The target, a bacterial addiction module toxin: MYQVILEEPVQRQIRKLDPFVQKRLFRALVKLEKNPRAAGTKKLRGINDLYRLRVGDFRVLYQIEDDKLFVLVVALGHRRDIYRF

The starting nanobody: QVQLQQSGGGLVQAGGSLRLSCAASGRTFSSYAVGWFRQAPGKEREFVGGINLLFDVTTYADSVRGRFTISRDDAKATVYLQMNSLKPEDTAVYYCATGRGSLGEGFATGDPIWGQGTQVTVSS

Co-folded model of the target and the binder:
């Protein structure tokens, strides 16, 4: 079972979101604890160990550290505002 | 530098109620989960319930669901465990803990910070 860790900028973004969106994100992130490579996730080209998860209009970017069994969520963004990696 | 101060334990008759408090001091930049645990003499510490402060989600062990409720007061940086319909089997030292990580089972893993513990004794 992986431990999902949210970086502080991500935590601040989540605190500003509507509670309904927060609950959707929570449920999606909990699934990463069991399988960070499950259906609905995508490994991004050209960036080793960087993954994307779609949650409604939001995208969650994260890294997987298999040796330590953690998932580090490094970015959260609206699909229209998501950065160009 | 986060410290947890617990209060609210004691002796109560079966069927009674108690409210435990877990107050945080210091900064908790990476800590967003608070868990309640209990340990009876000679037994391993067991999960009672937890709250994810970022998502405002609570979870409970089956043995306490429906009887115990976790709530928060952000102005006081305090999490509460309301224990109703207490049974002698609930007798234990109760601990709160905080940490980062785990979202699923209501308890953060990875270097938790523990409160000092408070005795709850339920007499028949």
């Amino acid at each position: 079972m992986y431990q999902v860790i949210l970086e502080e900028p991500v935590q601040r973004q989540i605190r500003k979101l509507d509670p309904f969106v927060q609950k959707r994100l929570f449920r999606a992130l909990v699934k990463l604890e069991k399988n960070p490579r499950a259906a609905g996730t995508k490994k991004l080209r050209g960036i080793n160990d960087l993954y994307r998860l779609r949650v409604g209009d939001f995208r969650v970017l994260y890294q997987i550290e298999d040796d330590k069994l953690f998932v580090l969520v490094v970015a959260l963004g609206h699909r229209r505002d998501i950065y160009r990696f | 530098q986060v410290q947890l101060q617990q209060s609210g334990g004691g002796l109560v008759q079966a069927g009674g109620s108690l409210r435990l408090s877990c107050a945080a001091s210091g900064r908790t930049f990476s800590s967003y989960a608070v868990g309640w645990f209990r340990q009876a003499p000679g037994k391993e510490r067991e999960f009672v319930g937890g709250i994810n402060l970022l998502f405002d989600v609570t979870t409970y062990a089956d043995s306490v669901r429906g009887r115990f409720t976790i709530s928060r007061d952000d102005a006081k940086a305090t999490v509460y465990l309301q224990m109703n319909s207490l049974k002698p089997e609930d007798t234990a030292v109760y601990y709160c803990a905080t940490g980062r990580g785990s979202l699923g089972e209501g308890f953060a893993t990875g270097d938790p910070i523990w409160g000092q513990g408070t005795q709850v004794t339920v007499s028949s």

The site combined a strand of the toxin, Q3 through L6, with a helical surface bearing I14, L25, F26, L29 and V30, among the polar residues Q11, Q22 and E33. In the starting model, the nanobody's Y32 in CDR1 hydrogen-bonded to the backbone of toxin V4 and lay against toxin L6 and Q11. From CDR2, L54, F55 and V57 covered much of the helical surface. From CDR3, the backbone of R100 bonded to toxin Q3, and those of L103 and G104 to toxin E33.

Residues are numbered sequentially along each chain, with no antibody scheme. All structures here came from modelling, and every effect on binding was predicted from those structures, not measured. Each step mutated the nanobody and was compared with the reference, the best design up to that point.

Step 1, L54I in CDR2, was predicted to destabilize the complex. The leucine had rested against the toxin's Q11 and I14, and with isoleucine the nanobody had no reliable placement. The swap preserved size and hydrophobicity and only moved the branch nearer the backbone, so the old contacts offered little explanation.

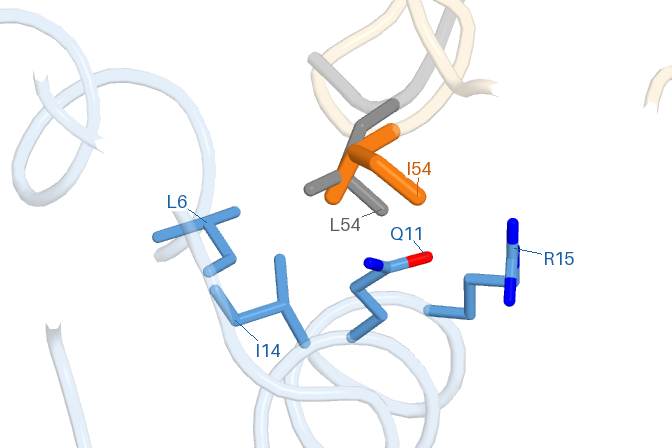
L54I beside toxin L6, Q11, I14 and R15, with the old side chain in gray, the new one in orange and the target's residues in blue. In every panel, a dashed line is a polar contact in that particular model; the text goes by what most predictions agree on, which may be fewer bonds.

In step 2, N52G was computed to be unfavorable. This CDR2 asparagine had no consistent contact with the toxin, yet the binding mode became uncertain without it. Glycine may have loosened the loop that presented L54 and F55.

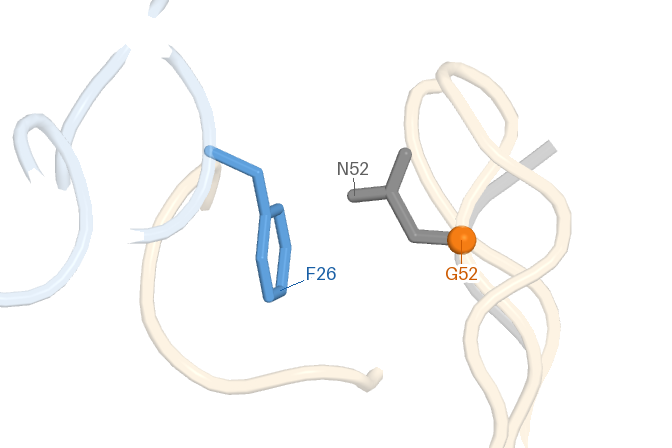
N52G near toxin F26, with the variant laid onto the earlier design's pose.

Step 3 combined L54F/G99S/T109S/D111Y and was expected to hurt. No dependable complex emerged. Of the CDR3 positions, G99 and D111 had made no lasting contact and T109 had only grazed toxin Q3. A phenyl ring at 54 might have crowded toxin Q11 and I14, but its effect could not be separated from the others.

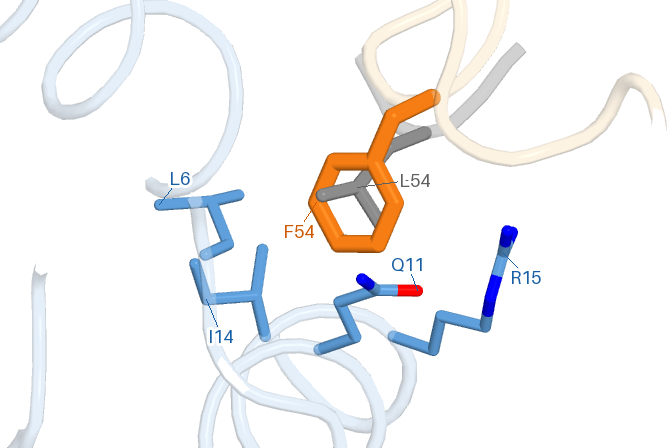
L54F with toxin L6, Q11, I14 and R15.

F55L, in step 4, was predicted to destabilize the complex. The phenylalanine had reached across the toxin's L6, I14, Q22, L25 and F26, and the leucine variant found no convincing orientation. Leucine kept the nonpolar character but probably lacked the reach and flat face to cover that patch.

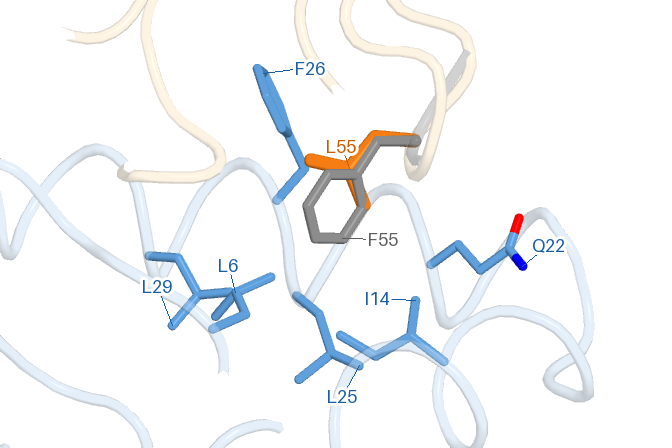
L55 of the F55L variant, laid onto the earlier pose, among toxin L6, I14, Q22, L25, F26 and L29.

Step 5 introduced L103K in CDR3, which was computed to be unfavorable. The leucine had nestled against toxin V4, F26, L29 and E33, and its replacement left the docking unresolved. Although lysine could in principle pair with E33, putting a charge among the hydrophobic neighbors likely cost more than it returned.

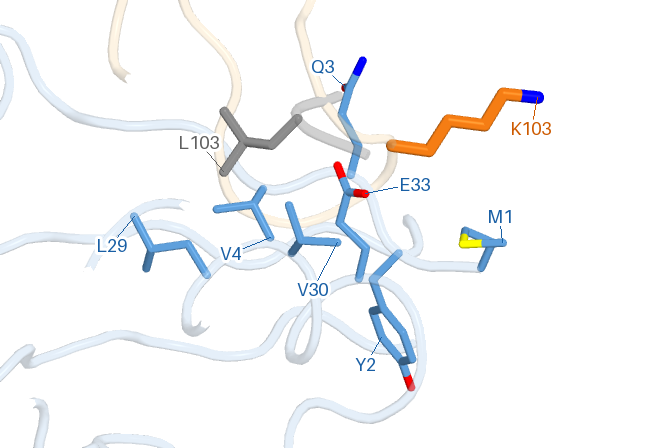
L103K, superposed on the earlier pose, with toxin residues including V4, L29, V30 and E33.

The set F29Y/N52D/L54F/T109I in step 6 was expected to hurt. The nanobody's F29 had only skimmed toxin E8, its T109 was similarly peripheral, and its N52 had no stable partner, whereas L54 sat directly on the helical surface. The variant could not be placed with confidence. L54F was shared with step 3, which made it a suspect, though it was never tested alone.

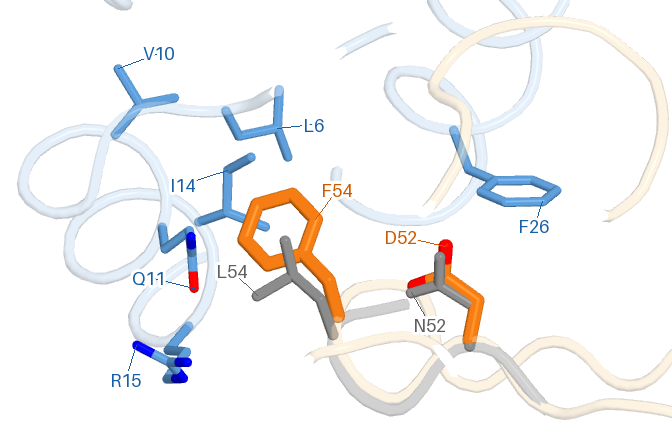
L54F/N52D laid onto the earlier pose, near toxin L6, Q11, I14, R15 and F26.

For step 7, Y32F, the prediction was a less stable complex. The tyrosine had bonded to the backbone of toxin V4 while its ring lay on toxin L6 and Q11. With only the hydroxyl removed, the model no longer settled on a binding mode, suggesting that this polar link helped fix CDR1 against the strand.

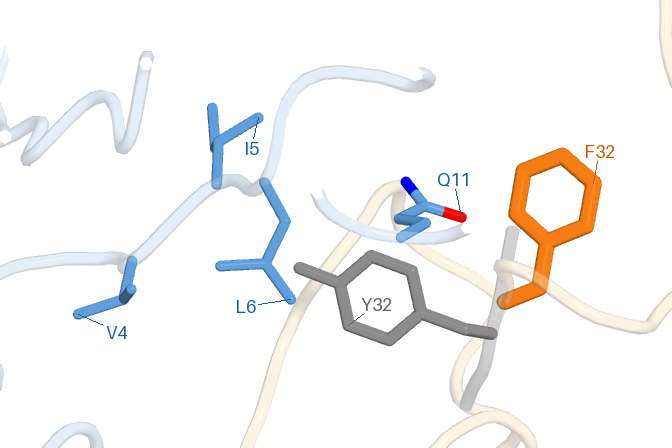
Y32F next to toxin V4, I5, L6 and Q11.

Step 8, G101M in CDR3, was computed to be about neutral, and the starting design remained the reference. Glycine had brushed toxin Q3 and V4, and methionine brushed toxin Q3 and E33. The longer side chain apparently found nothing to bury itself against.

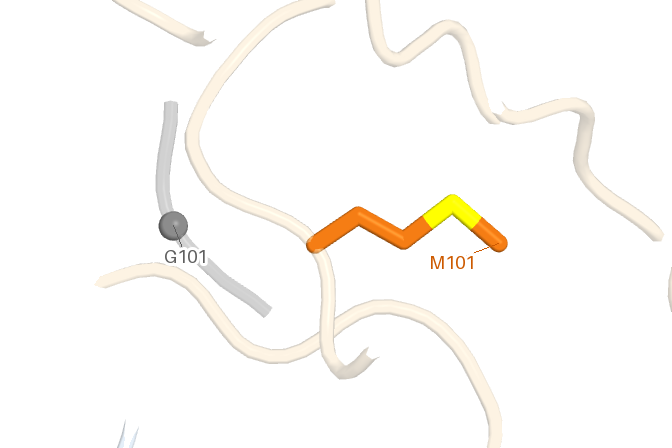
G101M, with the old binder laid onto the new pose and no target residue close enough to draw.

S102I, in step 9, was predicted to stabilize the complex greatly and became the reference. The serine had made only glancing contact with toxin Q3 and E33. Isoleucine packed against toxin V4, L6, L29 and V30, and its backbone hydrogen-bonded to the backbone of V4. A β-branched hydrophobic residue favors an extended chain, so it plausibly suited both the strand pairing and the nonpolar surface between strand and helix.

The neighboring L103 gave up its packing on toxin V4 and L29 and its backbone bond to toxin E33, so the gain came with some rearrangement of CDR3. In this reference, the nanobody's Y32 bonded to the backbone of toxin L6 instead of V4.

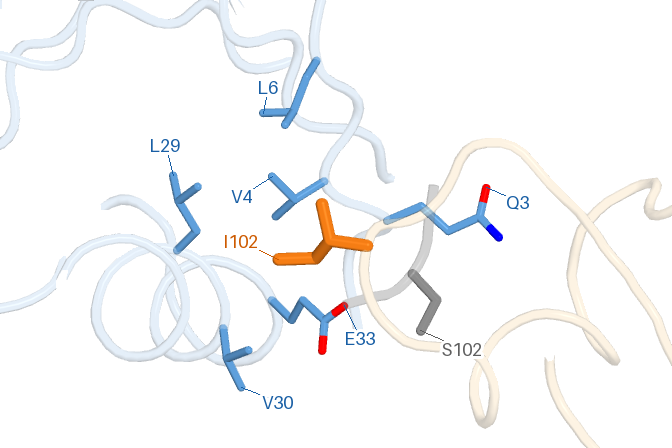
S102I with toxin Q3, V4, L6, L29, V30 and E33.

Step 10 brought Y32Q/F55M/D56E/R100K and was computed to be highly unfavorable. Glutamine at 32 kept contact with toxin Q11 but lost both the bond to L6 and the packing against it. Methionine at 55 held toxin I14 and F26 while releasing L6, Q22 and L25. The nanobody's E56 lost the faint contact that aspartate had with toxin K23, and its K100 merely skimmed toxin Q3 and I5, where arginine had packed on I5. Losing both aromatic rings was a likely cause, although no mutation was isolated.

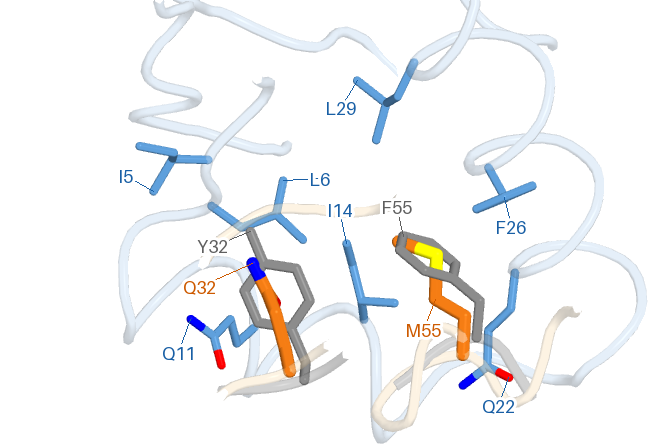
F55M/Y32Q with toxin residues including L6, Q11, I14, Q22 and F26.

In step 11, F55W was expected to hurt badly. The broad contact of phenylalanine with the toxin's L6 and helices gave way to an uncertain placement. Since the smaller leucine had also been unfavorable, the patch seemed to select for shape, with the indole probably too bulky.

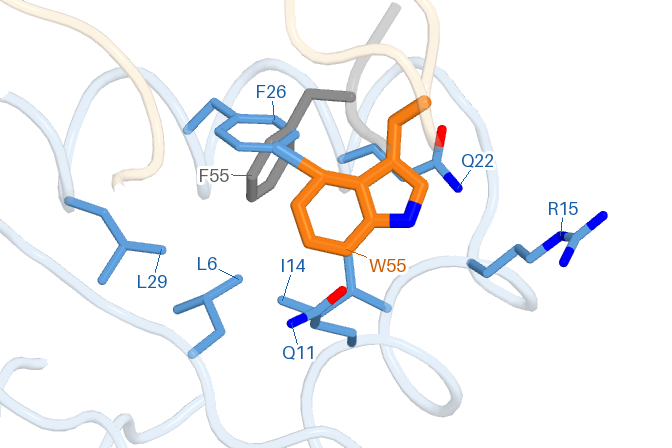
F55W among toxin L6, I14, Q22, F26 and L29.

D56N in CDR2, step 12, was predicted to stabilize the complex and was carried forward with S102I. Both aspartate and asparagine only grazed toxin K23, so the contacts did not explain the gain. Removing a negative charge near a lysine might even have seemed costly. A neutral amide may have been easier to desolvate, or may have suited the loop better.

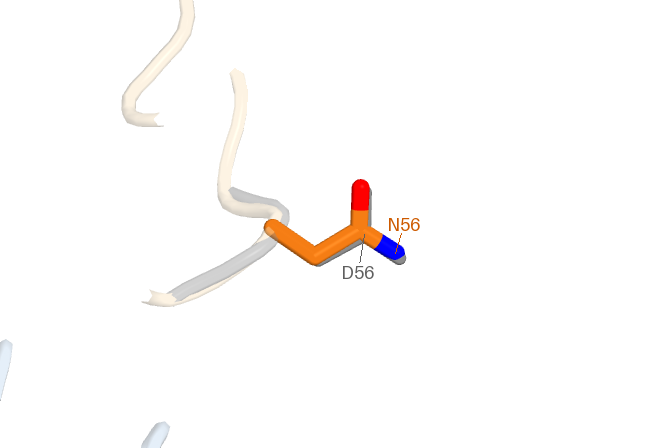
D56N, with no target residue near enough to be drawn.

Step 13, G101S, was computed to be strongly unfavorable. Glycine had lightly touched toxin Q3, V4 and I5, and serine lightly touched toxin V4 and E33, a small shift for so large an effect. Methionine had been tolerated here in step 8, so glycine was not always required. Perhaps the position became more constrained once the adjacent I102 paired with the strand.

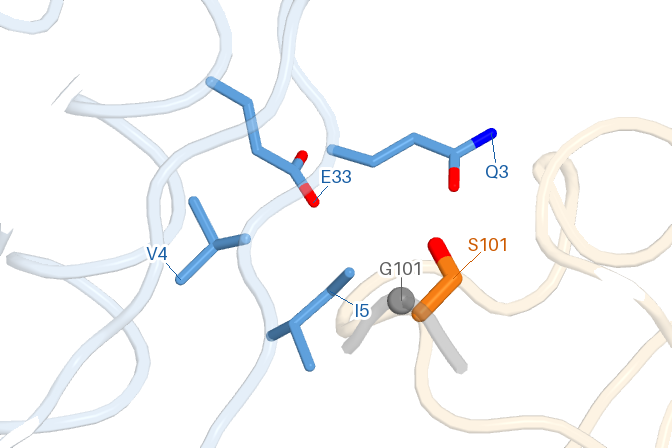
G101S beside toxin Q3, V4, I5 and E33.

With N52I/L54E/F107S/G110H, step 14 was predicted to destabilize the complex severely. In the reference, the nanobody's N52 now lay against toxin F26 and its L54 against toxin Q11, I14 and R15, while F107 and G110 in CDR3 only approached toxin Q3. The variant had no trustworthy pose. Glutamate at 54 could conceivably have paired with R15, but would also have put a charge against I14, and any of the other mutations could have contributed.

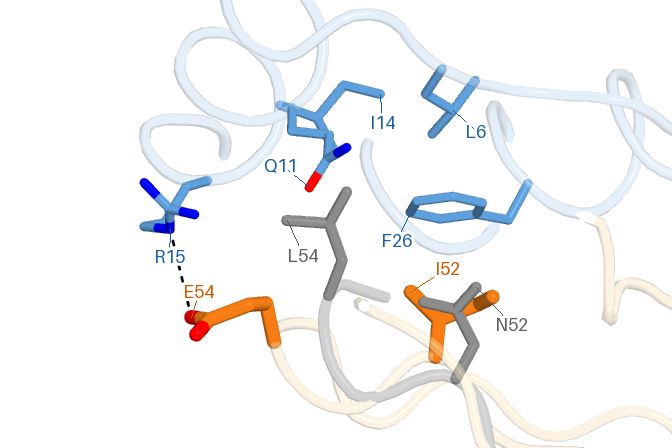
L54E/N52I near toxin L6, Q11, I14, R15 and F26.

L103V in step 15 was expected to hurt considerably. Leucine had packed against toxin E33, whereas valine met toxin V30 instead. As lysine had also been unfavorable, the position seemed to need both nonpolar character and enough length to lie along the helix.

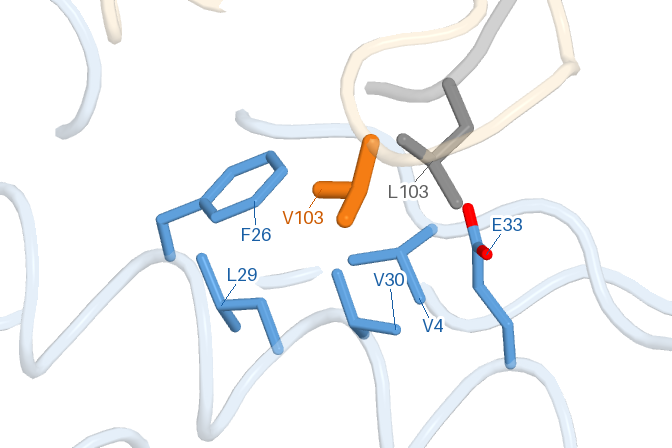
L103V with toxin V4, F26, L29, V30 and E33.

Step 16 tested L54N, which was computed to be very unfavorable. Asparagine formed a hydrogen bond to toxin Q11 but gave up the leucine's packing on Q11, I14 and R15, and the neighboring F55 slipped off toxin Q22 and L25. Elsewhere, the nanobody's E105 reached toxin M1, and its T109 bonded to the M1 backbone and packed on toxin L69. These new contacts apparently did not make up for the nonpolar surface lost in CDR2.

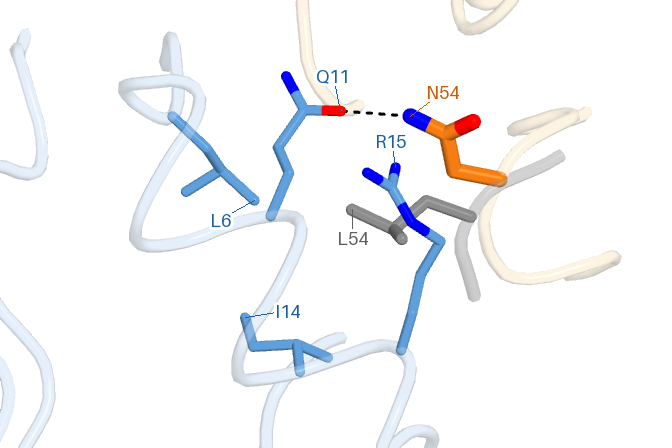
L54N facing toxin L6, Q11, I14 and R15.

In step 17, S31N/L53W/L54I/G106S was predicted to stabilize the complex, and all four mutations entered the reference. Positions 31 in CDR1 and 53 in CDR2 had no steady contact before or after. Isoleucine at 54 retained toxin Q11, I14 and R15 and added L6. Serine at 106 in CDR3 hydrogen-bonded to toxin E33, where glycine had only skirted toxin Q3, and the nanobody's N56 gained a bond to toxin Q22.

The extra packing and polar bonds could account for the gain, but no single mutation could be credited. L54I alone had been unfavorable in step 1, so it either depended on its new background or was offset by its companions.

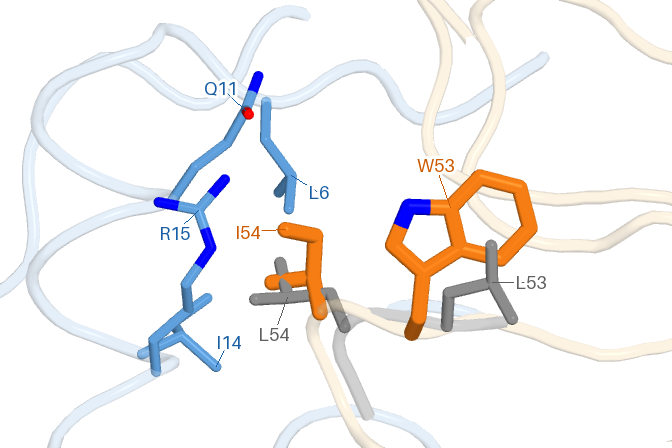
L54I/L53W with toxin L6, Q11, I14 and R15.

Y32F/I54V/I102F/D111E, in step 18, was expected to hurt substantially. Phenylalanine at 32 kept its packing but lost the bond to the backbone of toxin L6. Valine at 54 no longer reached toxin L6 or R15. Phenylalanine at 102 lost the backbone pairing with toxin V4 and all packing on V4, L6, F26 and L29, perhaps because the ring did not fit, and glutamate at 111 lost a marginal contact with toxin Q3. The nanobody's L103 returned to toxin V4 and L29, while its F55 left toxin Q22. With so many losses together, the cost could not be apportioned.

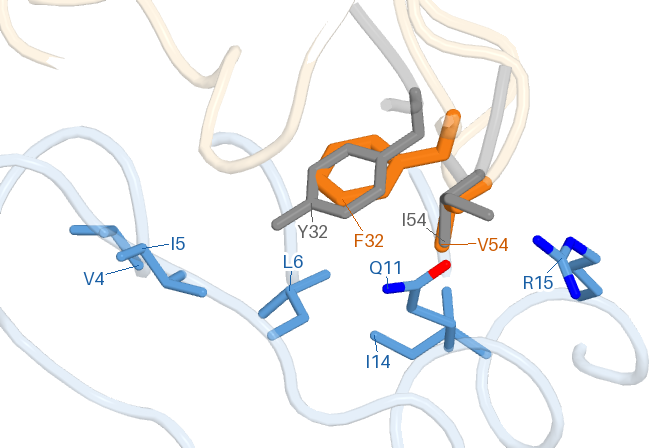
I54V/Y32F beside toxin V4, I5, L6, Q11, I14 and R15.

Step 19, R100I in CDR3, was predicted to destabilize the complex markedly. Both side chains packed on toxin I5, but the nanobody's F55 lost toxin Q22 and its L103 lost toxin F26. The local contact did not explain the result, and the distant losses suggested that isoleucine had shifted how the nanobody sat.

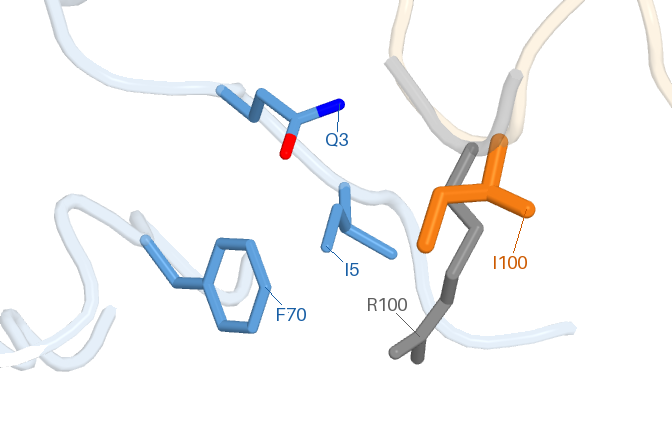
R100I with toxin Q3, I5 and F70.

The best design overall was that of step 17, carrying S31N/L53W/L54I/D56N/S102I/G106S. It had a confidently modelled interface and was predicted to form a far more stable complex than the starting nanobody.

Its sequence: QVQLQQSGGGLVQAGGSLRLSCAASGRTFSNYAVGWFRQAPGKEREFVGGINWIFNVTTYADSVRGRFTISRDDAKATVYLQMNSLKPEDTAVYYCATGRGILGESFATGDPIWGQGTQVTVSS

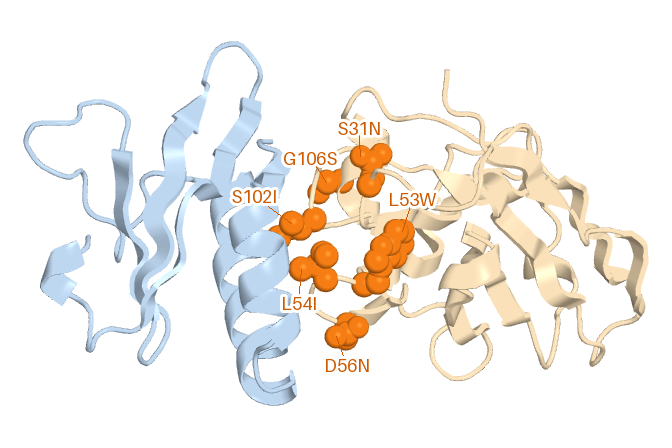
The whole final complex, with the target in pale blue, the binder in pale orange and the side chains that differ from the start as orange spheres.

Against this toxin, the predictions favored well-fitted hydrophobic side chains between the strand and the helices, held by hydrogen bonds to the strand's backbone. The clearest gain came from isoleucine at binder position 102, which paired with toxin V4 and packed on V4, L6, F26 and L29. Position 55 favored phenylalanine, spanning toxin L6, I14, Q22, L25, F26 and L29, and position 32 favored tyrosine, with its bond to the toxin's backbone. Position 54 suited leucine or, in the later background, isoleucine against toxin Q11, I14 and R15, and position 103 suited leucine along toxin F26, V30 and E33.

Around that core, the favored design kept N52 and V57 on toxin F26 and R100 on toxin I5, with neutral polar groups at 56 and 106 bonding to toxin Q22 and E33. The predictions argued against resizing the ring at 55, removing the hydroxyl at 32, putting a polar side chain at 54, and shortening or charging 103. They also disfavored glycine at 52, isoleucine at 100 and serine at 101, where the direct contacts gave little warning.